# Fitting a nanobody to ClpS

A histidine stood out on this face of ClpS, the ATP-dependent Clp protease adapter protein: all three binding loops of the starting nanobody reached it. The structures and outcomes described here were computed, and none was measured.

Target sequence: MNNDVEFAQDLDVKIDELIDQKITEPSKYKVIFFNDDATPMDWVIEVLVGIFKHSAESAEKVMVQIHTEGSGTVGIYTYEVAEQKAVEATTASRERGYPLQIKVEEE

Starting nanobody: QLQLVESGGGLVQAGGSMRLSCAASGFNKIYEIGWHRQAPGKQRELVAKILLDVTNYDDSVKGRFTISRDNTKNTVYLQMNSLKVEDTAVYYCAASLGLNPGVWGYWGQGTQVTVSS

Co-folded model of the target and the binder:
């Protein structure tokens, strides 16, 4: 009777499949904006809508949080997407002479 | 191109009321406006501010002054009630330059408020 061995091998395969699913799930990263003395609030709204795909209402709430609390999370993504958006927003800001500071942190 | 113009100041007796206006031109949208005042020989001080719909007041004016905005006219108002002699000052409106609280990048020329006893 091979039923006990065959069941144990089937269970081991199913456990490996579950482990592989967990191992492939990507870590999440926060993109964080920081306040400063020179970046216009209009520009922050434009970046939040254009790059981070916020609604106008959500962008205003996040901008107010950055202003009043010193920083705010503007999105959570996989590492590559968070870095891409942070670089895009930083580059666009520097092209206009704004010092907006943006960091990517693991959640 | 960016301008703030105050109006509405003048002479008023103690216990009276007055409304100041701050008209803004050249701005796409004004997010934060603060009313400030400077009495003779004193440093300029923030009296009231409005960020979108959220208001904050100095303790010396709470319950007497009300800041409000009319986005259709791009204008911010300061309603001053129960005026006291110590409210005598030049009043200025200012708009925030950047993201930090308390960094005022654009200023009006000021309007005199004189409260007589």
């Amino acid at each position: 009777m091979n039923n006990d061995v065959e069941f144990a091998q089937d269970l081991d395969v199913k456990i490996d499949e579950l482990i592989d699913q967990k191992i492939t799930e990507p870590s999440k990263y926060k993109v964080i904006f920081f306040n400063d003395d020179a970046t216009p609030m209009d520009w922050v709204i434009e970046v939040l809508v254009g790059i981070f795909k916020h609604s106008a209402e959500s962008a205003e709430k996040v901008m107010v949080q950055i202003h009043t609390e010193g920083s705010g999370t503007v999105g959570i993504y996989t590492y590559e997407v968070a870095e891409q958006k942070a670089v895009e927003a930083t580059t666009a800001s520097r092209e206009r002479g704004y010092p907006l500071q943006i960091k990517v942190e693991e959640e | 191109q960016l301008q703030l113009v105050e109006s509405g100041g003048g002479l008023v007796q103690a216990g009276g009321s007055m409304r100041l206006s701050c008209a803004a031109s050249g701005f796409n949208k004004i997010y934060e406006i603060g009313w400030h005042r400077q009495a003779p020989g004193k440093q300029r001080e923030l009296v009231a501010k409005i960020l979108l719909d959220v208001t904050n007041y100095d303790d010396s004016v709470k319950g007497r002054f009300t800041i409000s905005r009319d986005n259709t006219k791009n204008t911010v108002y300061l309603q001053m009630n129960s005026l006291k002699v110590e409210d005598t000052a030049v009043y200025y409106c200012a708009a925030s330059l950047g993201l930090n609280p308390g960094v005022w990048g654009y200023w009006g020329q000021g309007t005199q408020v004189t409260v007589s006893s």

That histidine was His67, counting sequentially along each chain rather than by an antibody scheme. The site also included a polar target loop, Asn35 to Pro40, and helices where hydrophobic Met41, Val44, Ile45, Met63, Val64 and Ile66 mixed with acidic Asp42 and Glu60. Each design changed the parent, meaning the best nanobody so far.

1. Asn100 to Gly removed a CDR3 side chain that hydrogen-bonded to target Asn35 and Asp37. The predicted interaction was essentially undisturbed by this change, and the parent stayed. Gly100 kept the backbone hydrogen bond to target Asp36, suggesting that the main chain mattered more here.

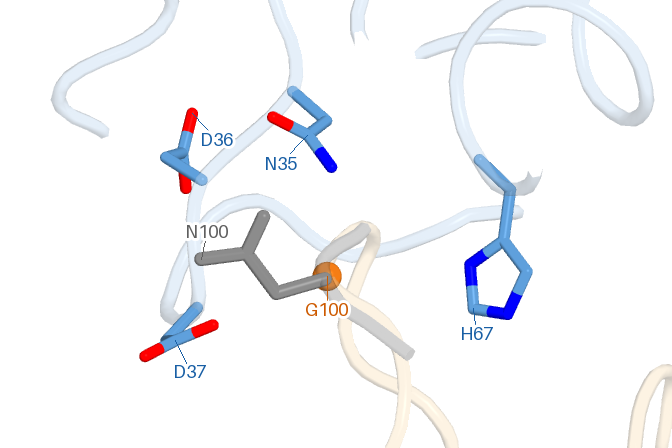
Asn100 to Gly near target Asn35, Asp36 and Asp37, with the old side chain gray, the new residue orange and target residues blue. Here and below, any dashes link polar atoms that lie close in one sampled model; only those that persist from model to model count as bonds in the text.

2. Val103 to Ala trimmed a CDR3 residue that grazed target Asp37. The thing to know about this change is that it left the modelled interaction much the same, so it was not kept. Ala103 had no lasting contact, and there was apparently little to lose.

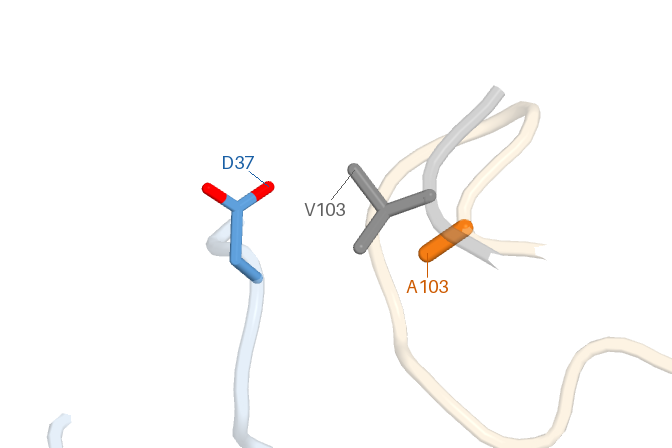
Val103 to Ala beside target Asp37.

3. Ile30 to Tyr and Tyr31 to Leu came together in CDR1. Ile30 had no stable contact, while Tyr31 lay against target Met41, Asp42, Ile45 and Met63, hydrogen-bonding to Asp42. The pair, when placed in the parent, favorably shifted predicted binding and was carried forward. Tyr30 took over most of that patch and hydrogen-bonded to target Glu60, while Leu31 made no steady contact. Binder Asn28 gained a bond to Asp42, and binder Leu51 reached Met41 and Met63. Relocating the ring may have improved the fit, but neither change was isolated.

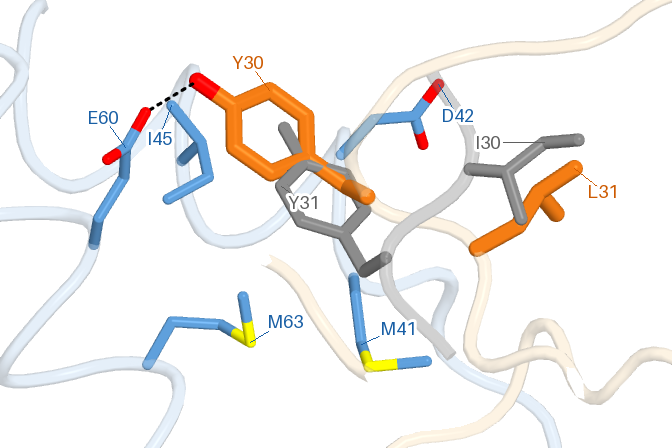
Ile30 to Tyr and Tyr31 to Leu among target Met41, Asp42, Ile45, Glu60 and Met63.

4. Tyr30 to Asn replaced the ring covering target Met41, Asp42, Ile45 and Glu60. This variant seemed, in the model, to bind far less strongly than the parent and was dropped. It could not be placed reliably on the target; a small polar amide probably could not cover the same surface.

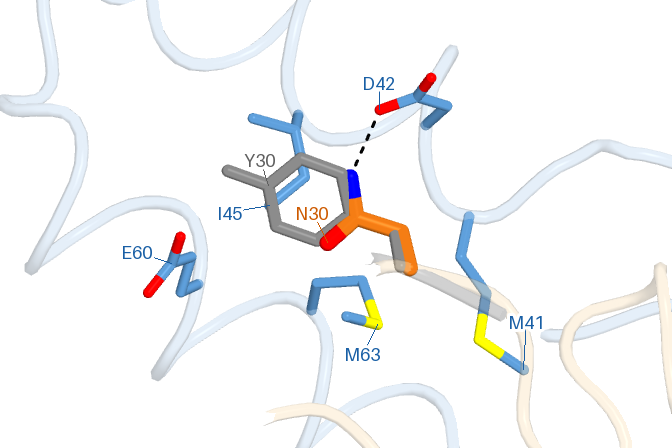
Tyr30 to Asn with target Met41, Asp42, Ile45 and Glu60.

5. Tyr30 to His altered the same ring, while Leu99 to Asn replaced a CDR3 side chain nestled among target Asn35, Thr39, Val44 and Ile66. Due to these changes, the predicted interaction was undermined, and the parent stayed. His30 touched the same patch as tyrosine, but Asn99, despite keeping its backbone bonds, lost Val44 and Ile66. Lost hydrophobic packing was a plausible cause, though either change could have contributed.

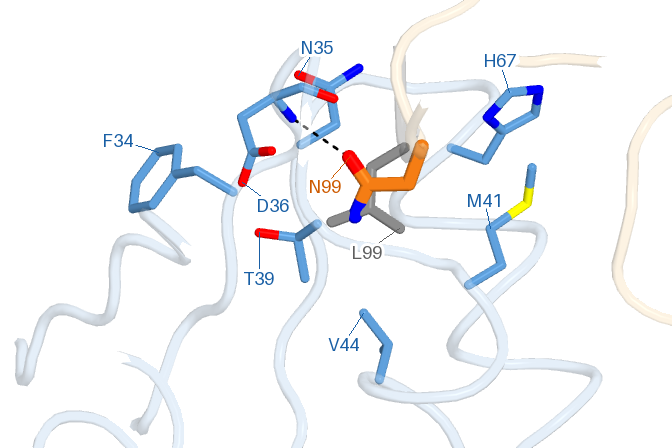
Leu99 to Asn near target Asn35, Asp36, Thr39, Met41 and Val44.

6. Leu31 to Ile reshaped a CDR1 residue with no persistent target contact. The thing to know about this change is that it greatly strengthened the computed interaction, giving a new parent. Ile31 only brushed target Met41, so the contacts did not explain the gain. Branching nearer the backbone may have steadied the loop.

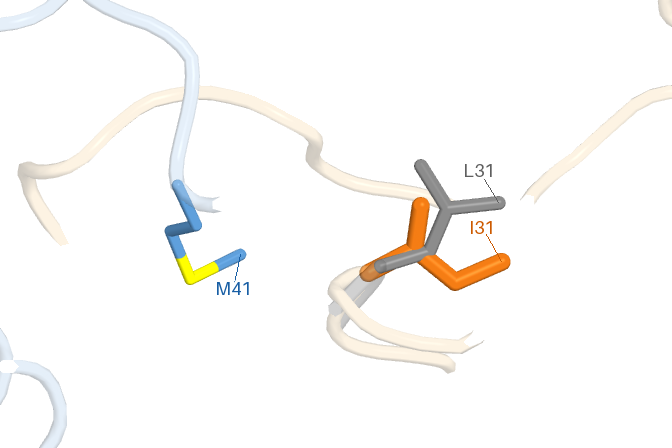
Leu31 to Ile beside target Met41.

7. Ile31 to Arg put a long, charged side chain where isoleucine had skimmed target Met41. Arginine, when placed in the parent, unfavorably shifted predicted binding and was discarded. It found no steady partner, and CDR3 contacts rearranged, with binder Leu99 leaving target Ile66. Position 31 appeared to act indirectly.

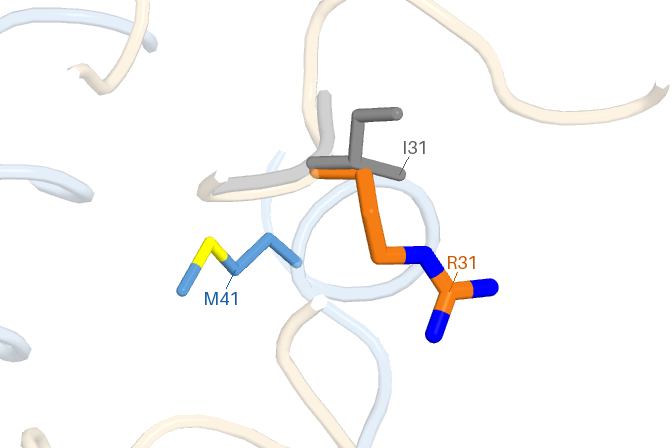
Ile31 to Arg beside target Met41.

8. Leu52 to Gly removed a CDR2 side chain resting on target Glu60. The variant was predicted to bind far less strongly than the parent, so leucine stayed. No trustworthy binding arrangement emerged. Lost packing, a floppier loop, or both could have been responsible.

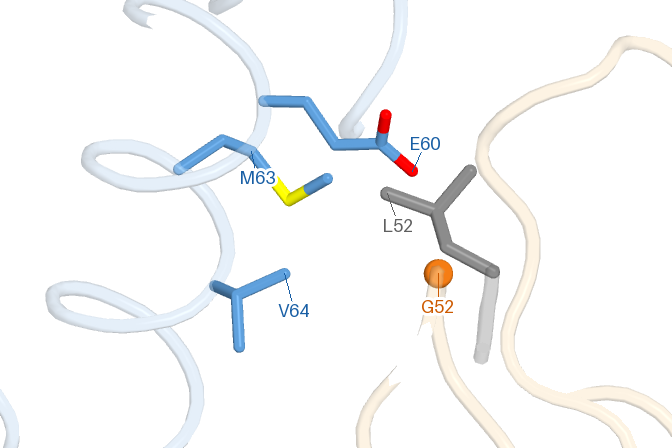
Leu52 to Gly near target Glu60, Met63 and Val64.

9. Asn28 to His exchanged a CDR1 amide that touched and hydrogen-bonded to target Asp42. Due to this change, the modelled interaction was undermined, and asparagine remained. His28 lost the bond and scarcely met Asp42, suggesting that the ring could not position a donor as well.

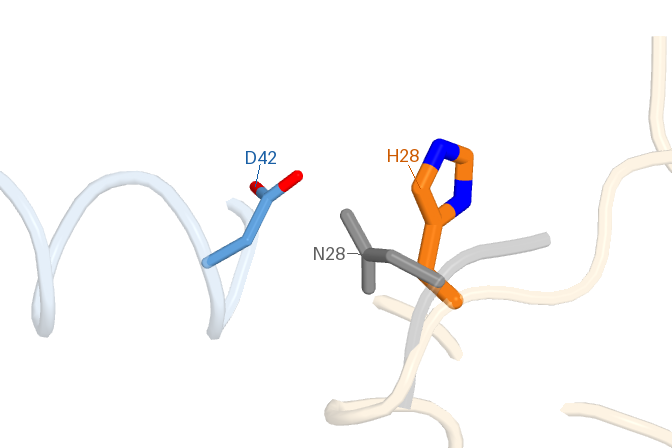
Asn28 to His beside target Asp42.

10. Asn100 to Gly returned in the current parent, again removing side-chain bonds to target Asn35 and Asp37. The thing to know this time is that it strengthened the predicted interaction and was kept. The backbone bond to Asp36 survived, while binder Val54, Leu99 and Val103 gained packing against target Val64, Thr39 and Asp37, respectively. Glycine perhaps let the nanobody settle in a way that helped only once CDR1 had changed.

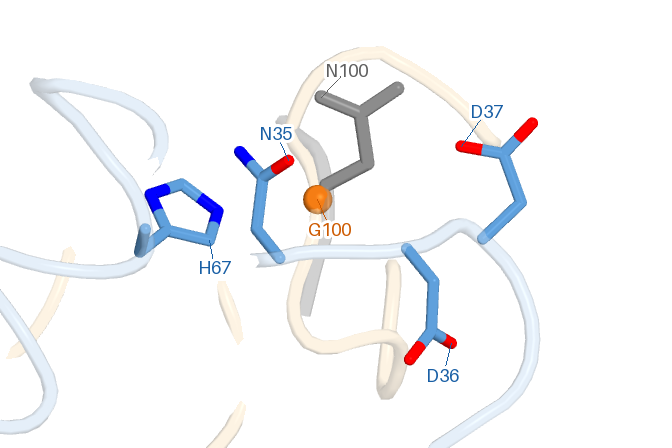
Asn100 to Gly with target Asn35, Asp36, Asp37 and His67.

11. Glu32 to Thr shortened a CDR1 residue hydrogen-bonded to target His67. Threonine, when placed in the parent, left expected binding about where it was and was not adopted. It only grazed target Met41 and His67, so the glutamate's bond was probably worth little overall.

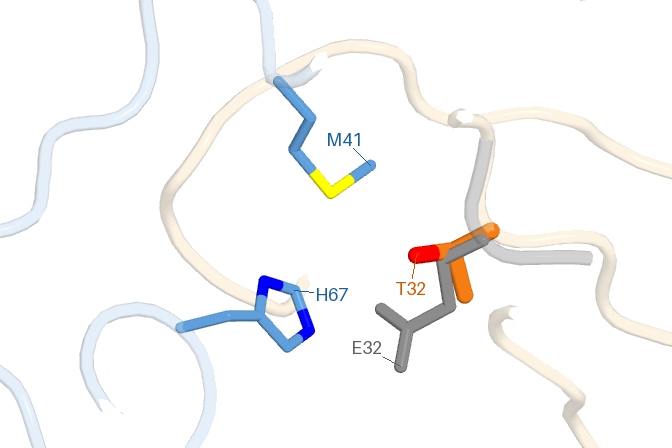
Glu32 to Thr near target Met41 and His67.

12. Tyr30 to Trp enlarged the ring lying on target Met41, Asp42, Ile45 and Glu60. In the prediction, this variant seemed to bind less strongly than the parent, which stayed. Trp30 touched the same residues and also hydrogen-bonded to Glu60. The contacts offered no explanation, although tyrosine's size and shape may simply have fitted better.

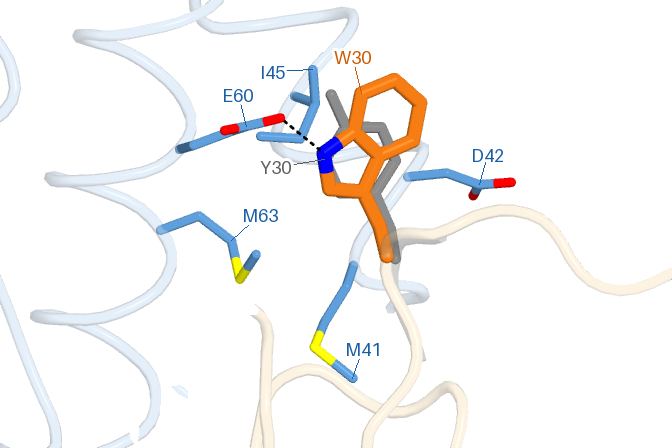
Tyr30 to Trp with target Met41, Asp42, Ile45 and Glu60.

13. Leu97 to Phe and Leu99 to Pro both fell in CDR3. Leu97 bonded backbone to backbone with target Met41; Leu99 did so with Asp36 and Thr39, while its side chain reached Val44 and Ile66. Due to the pair, the computed interaction was severely undermined, and neither was kept. Phe97 retained its bond, but Pro99 lost those backbone pairings and hydrophobic contacts. Proline, rigid and lacking a backbone NH, was the likelier cause, though it was not tested alone.

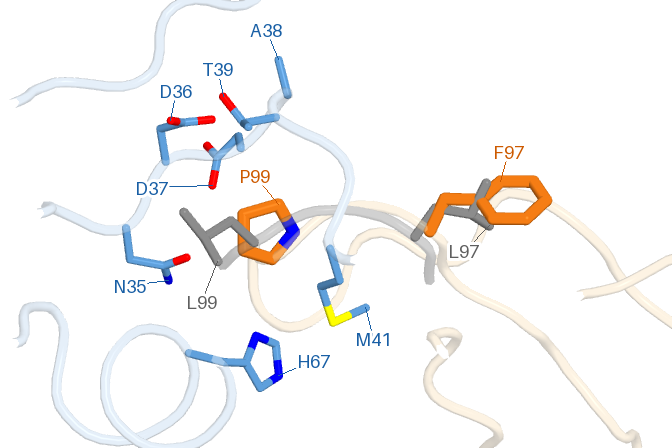
Leu97 to Phe and Leu99 to Pro near target Asn35, Asp36, Thr39, Met41 and His67.

14. Gly98 to Ser added a hydroxyl where CDR3 lightly touched target Asp36, Asp37, Thr39, Met41 and His67. The thing to know about this change is that it strengthened the modelled interaction, making it the parent. Ser98 hydrogen-bonded to the backbone of Asp36 and Asp37, and its own backbone bonded to His67. These gains apparently outweighed the loss of binder Leu99's backbone bond to Asp36.

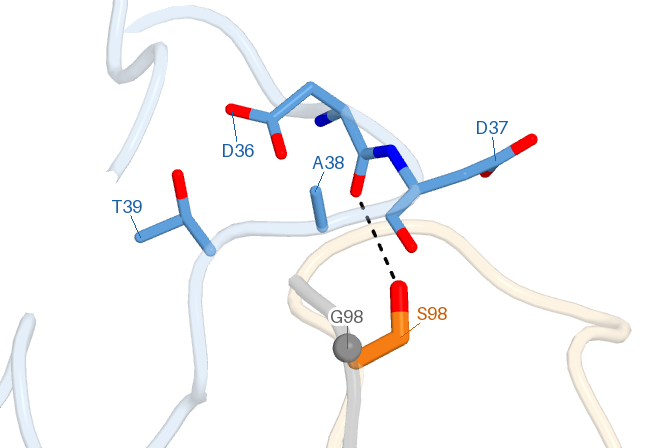
Gly98 to Ser beside target Asp36, Asp37, Ala38 and Thr39.

15. Tyr30 to His changed the ring over target Met41, Asp42, Ile45 and Glu60, and Pro101 to Asp replaced a CDR3 residue leaning on target His67. The pair, when placed in the parent, unfavorably shifted predicted binding and was dropped. His30 bonded to both acids but lost Met41, while Asp101 made only glancing contacts. Reduced packing or a negative charge near target Asp37 might have been responsible; the two changes could not be separated.

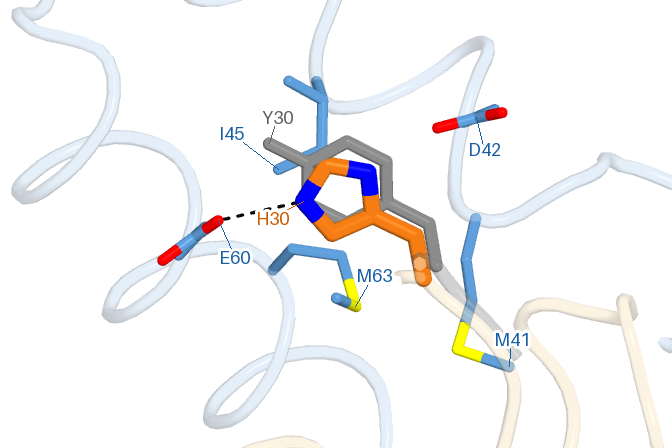
Tyr30 to His with target Met41, Asp42, Ile45 and Glu60.

16. Leu99 to Ile moved the branch of the side chain touching target Asn35, Thr39, Val44 and Ile66. The variant was expected to bind about as strongly as the parent, so leucine stayed. Ile99 kept those neighbors and added others, including Met41 and Met63, while binder Ser98 lost its bond to Asp36. Either hydrophobic shape appeared to fit.

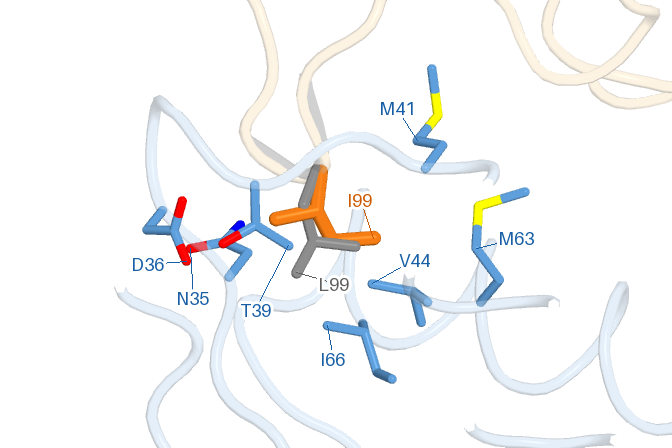
Leu99 to Ile among target Asn35, Thr39, Met41, Val44, Met63 and Ile66.

The best overall was design 14, predicted to bind far better than the start. It carried Ile30 to Tyr, Tyr31 to Ile, Gly98 to Ser and Asn100 to Gly.

Final sequence: QLQLVESGGGLVQAGGSMRLSCAASGFNKYIEIGWHRQAPGKQRELVAKILLDVTNYDDSVKGRFTISRDNTKNTVYLQMNSLKVEDTAVYYCAASLSLGPGVWGYWGQGTQVTVSS

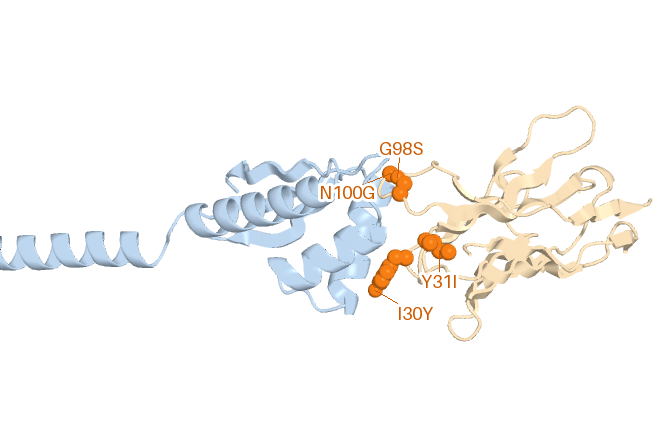
The final complex, with ClpS pale blue, the nanobody pale orange and side chains that differ from the start as orange spheres.

Against the ClpS helices, the predictions favored tyrosine at binder position 30, with its ring over target Met41 and Ile45 and a hydrogen bond to Glu60. They also favored asparagine at 28 for target Asp42, isoleucine at 31 despite its minimal contact, and leucine at 52. Along the target's polar loop, they favored a CDR3 able to make backbone hydrogen bonds, with serine at 98, glycine at 100 in the revised nanobody, and leucine or isoleucine at 99 reaching target Val44 and Ile66. Binder positions 32 and 103 tolerated the smaller residues tried.

The predictions argued against asparagine or tryptophan at 30, histidine at 28, arginine at 31 and glycine at 52. Less directly, since they came only in paired changes, histidine at 30, asparagine or proline at 99 and aspartate at 101 also looked worth avoiding.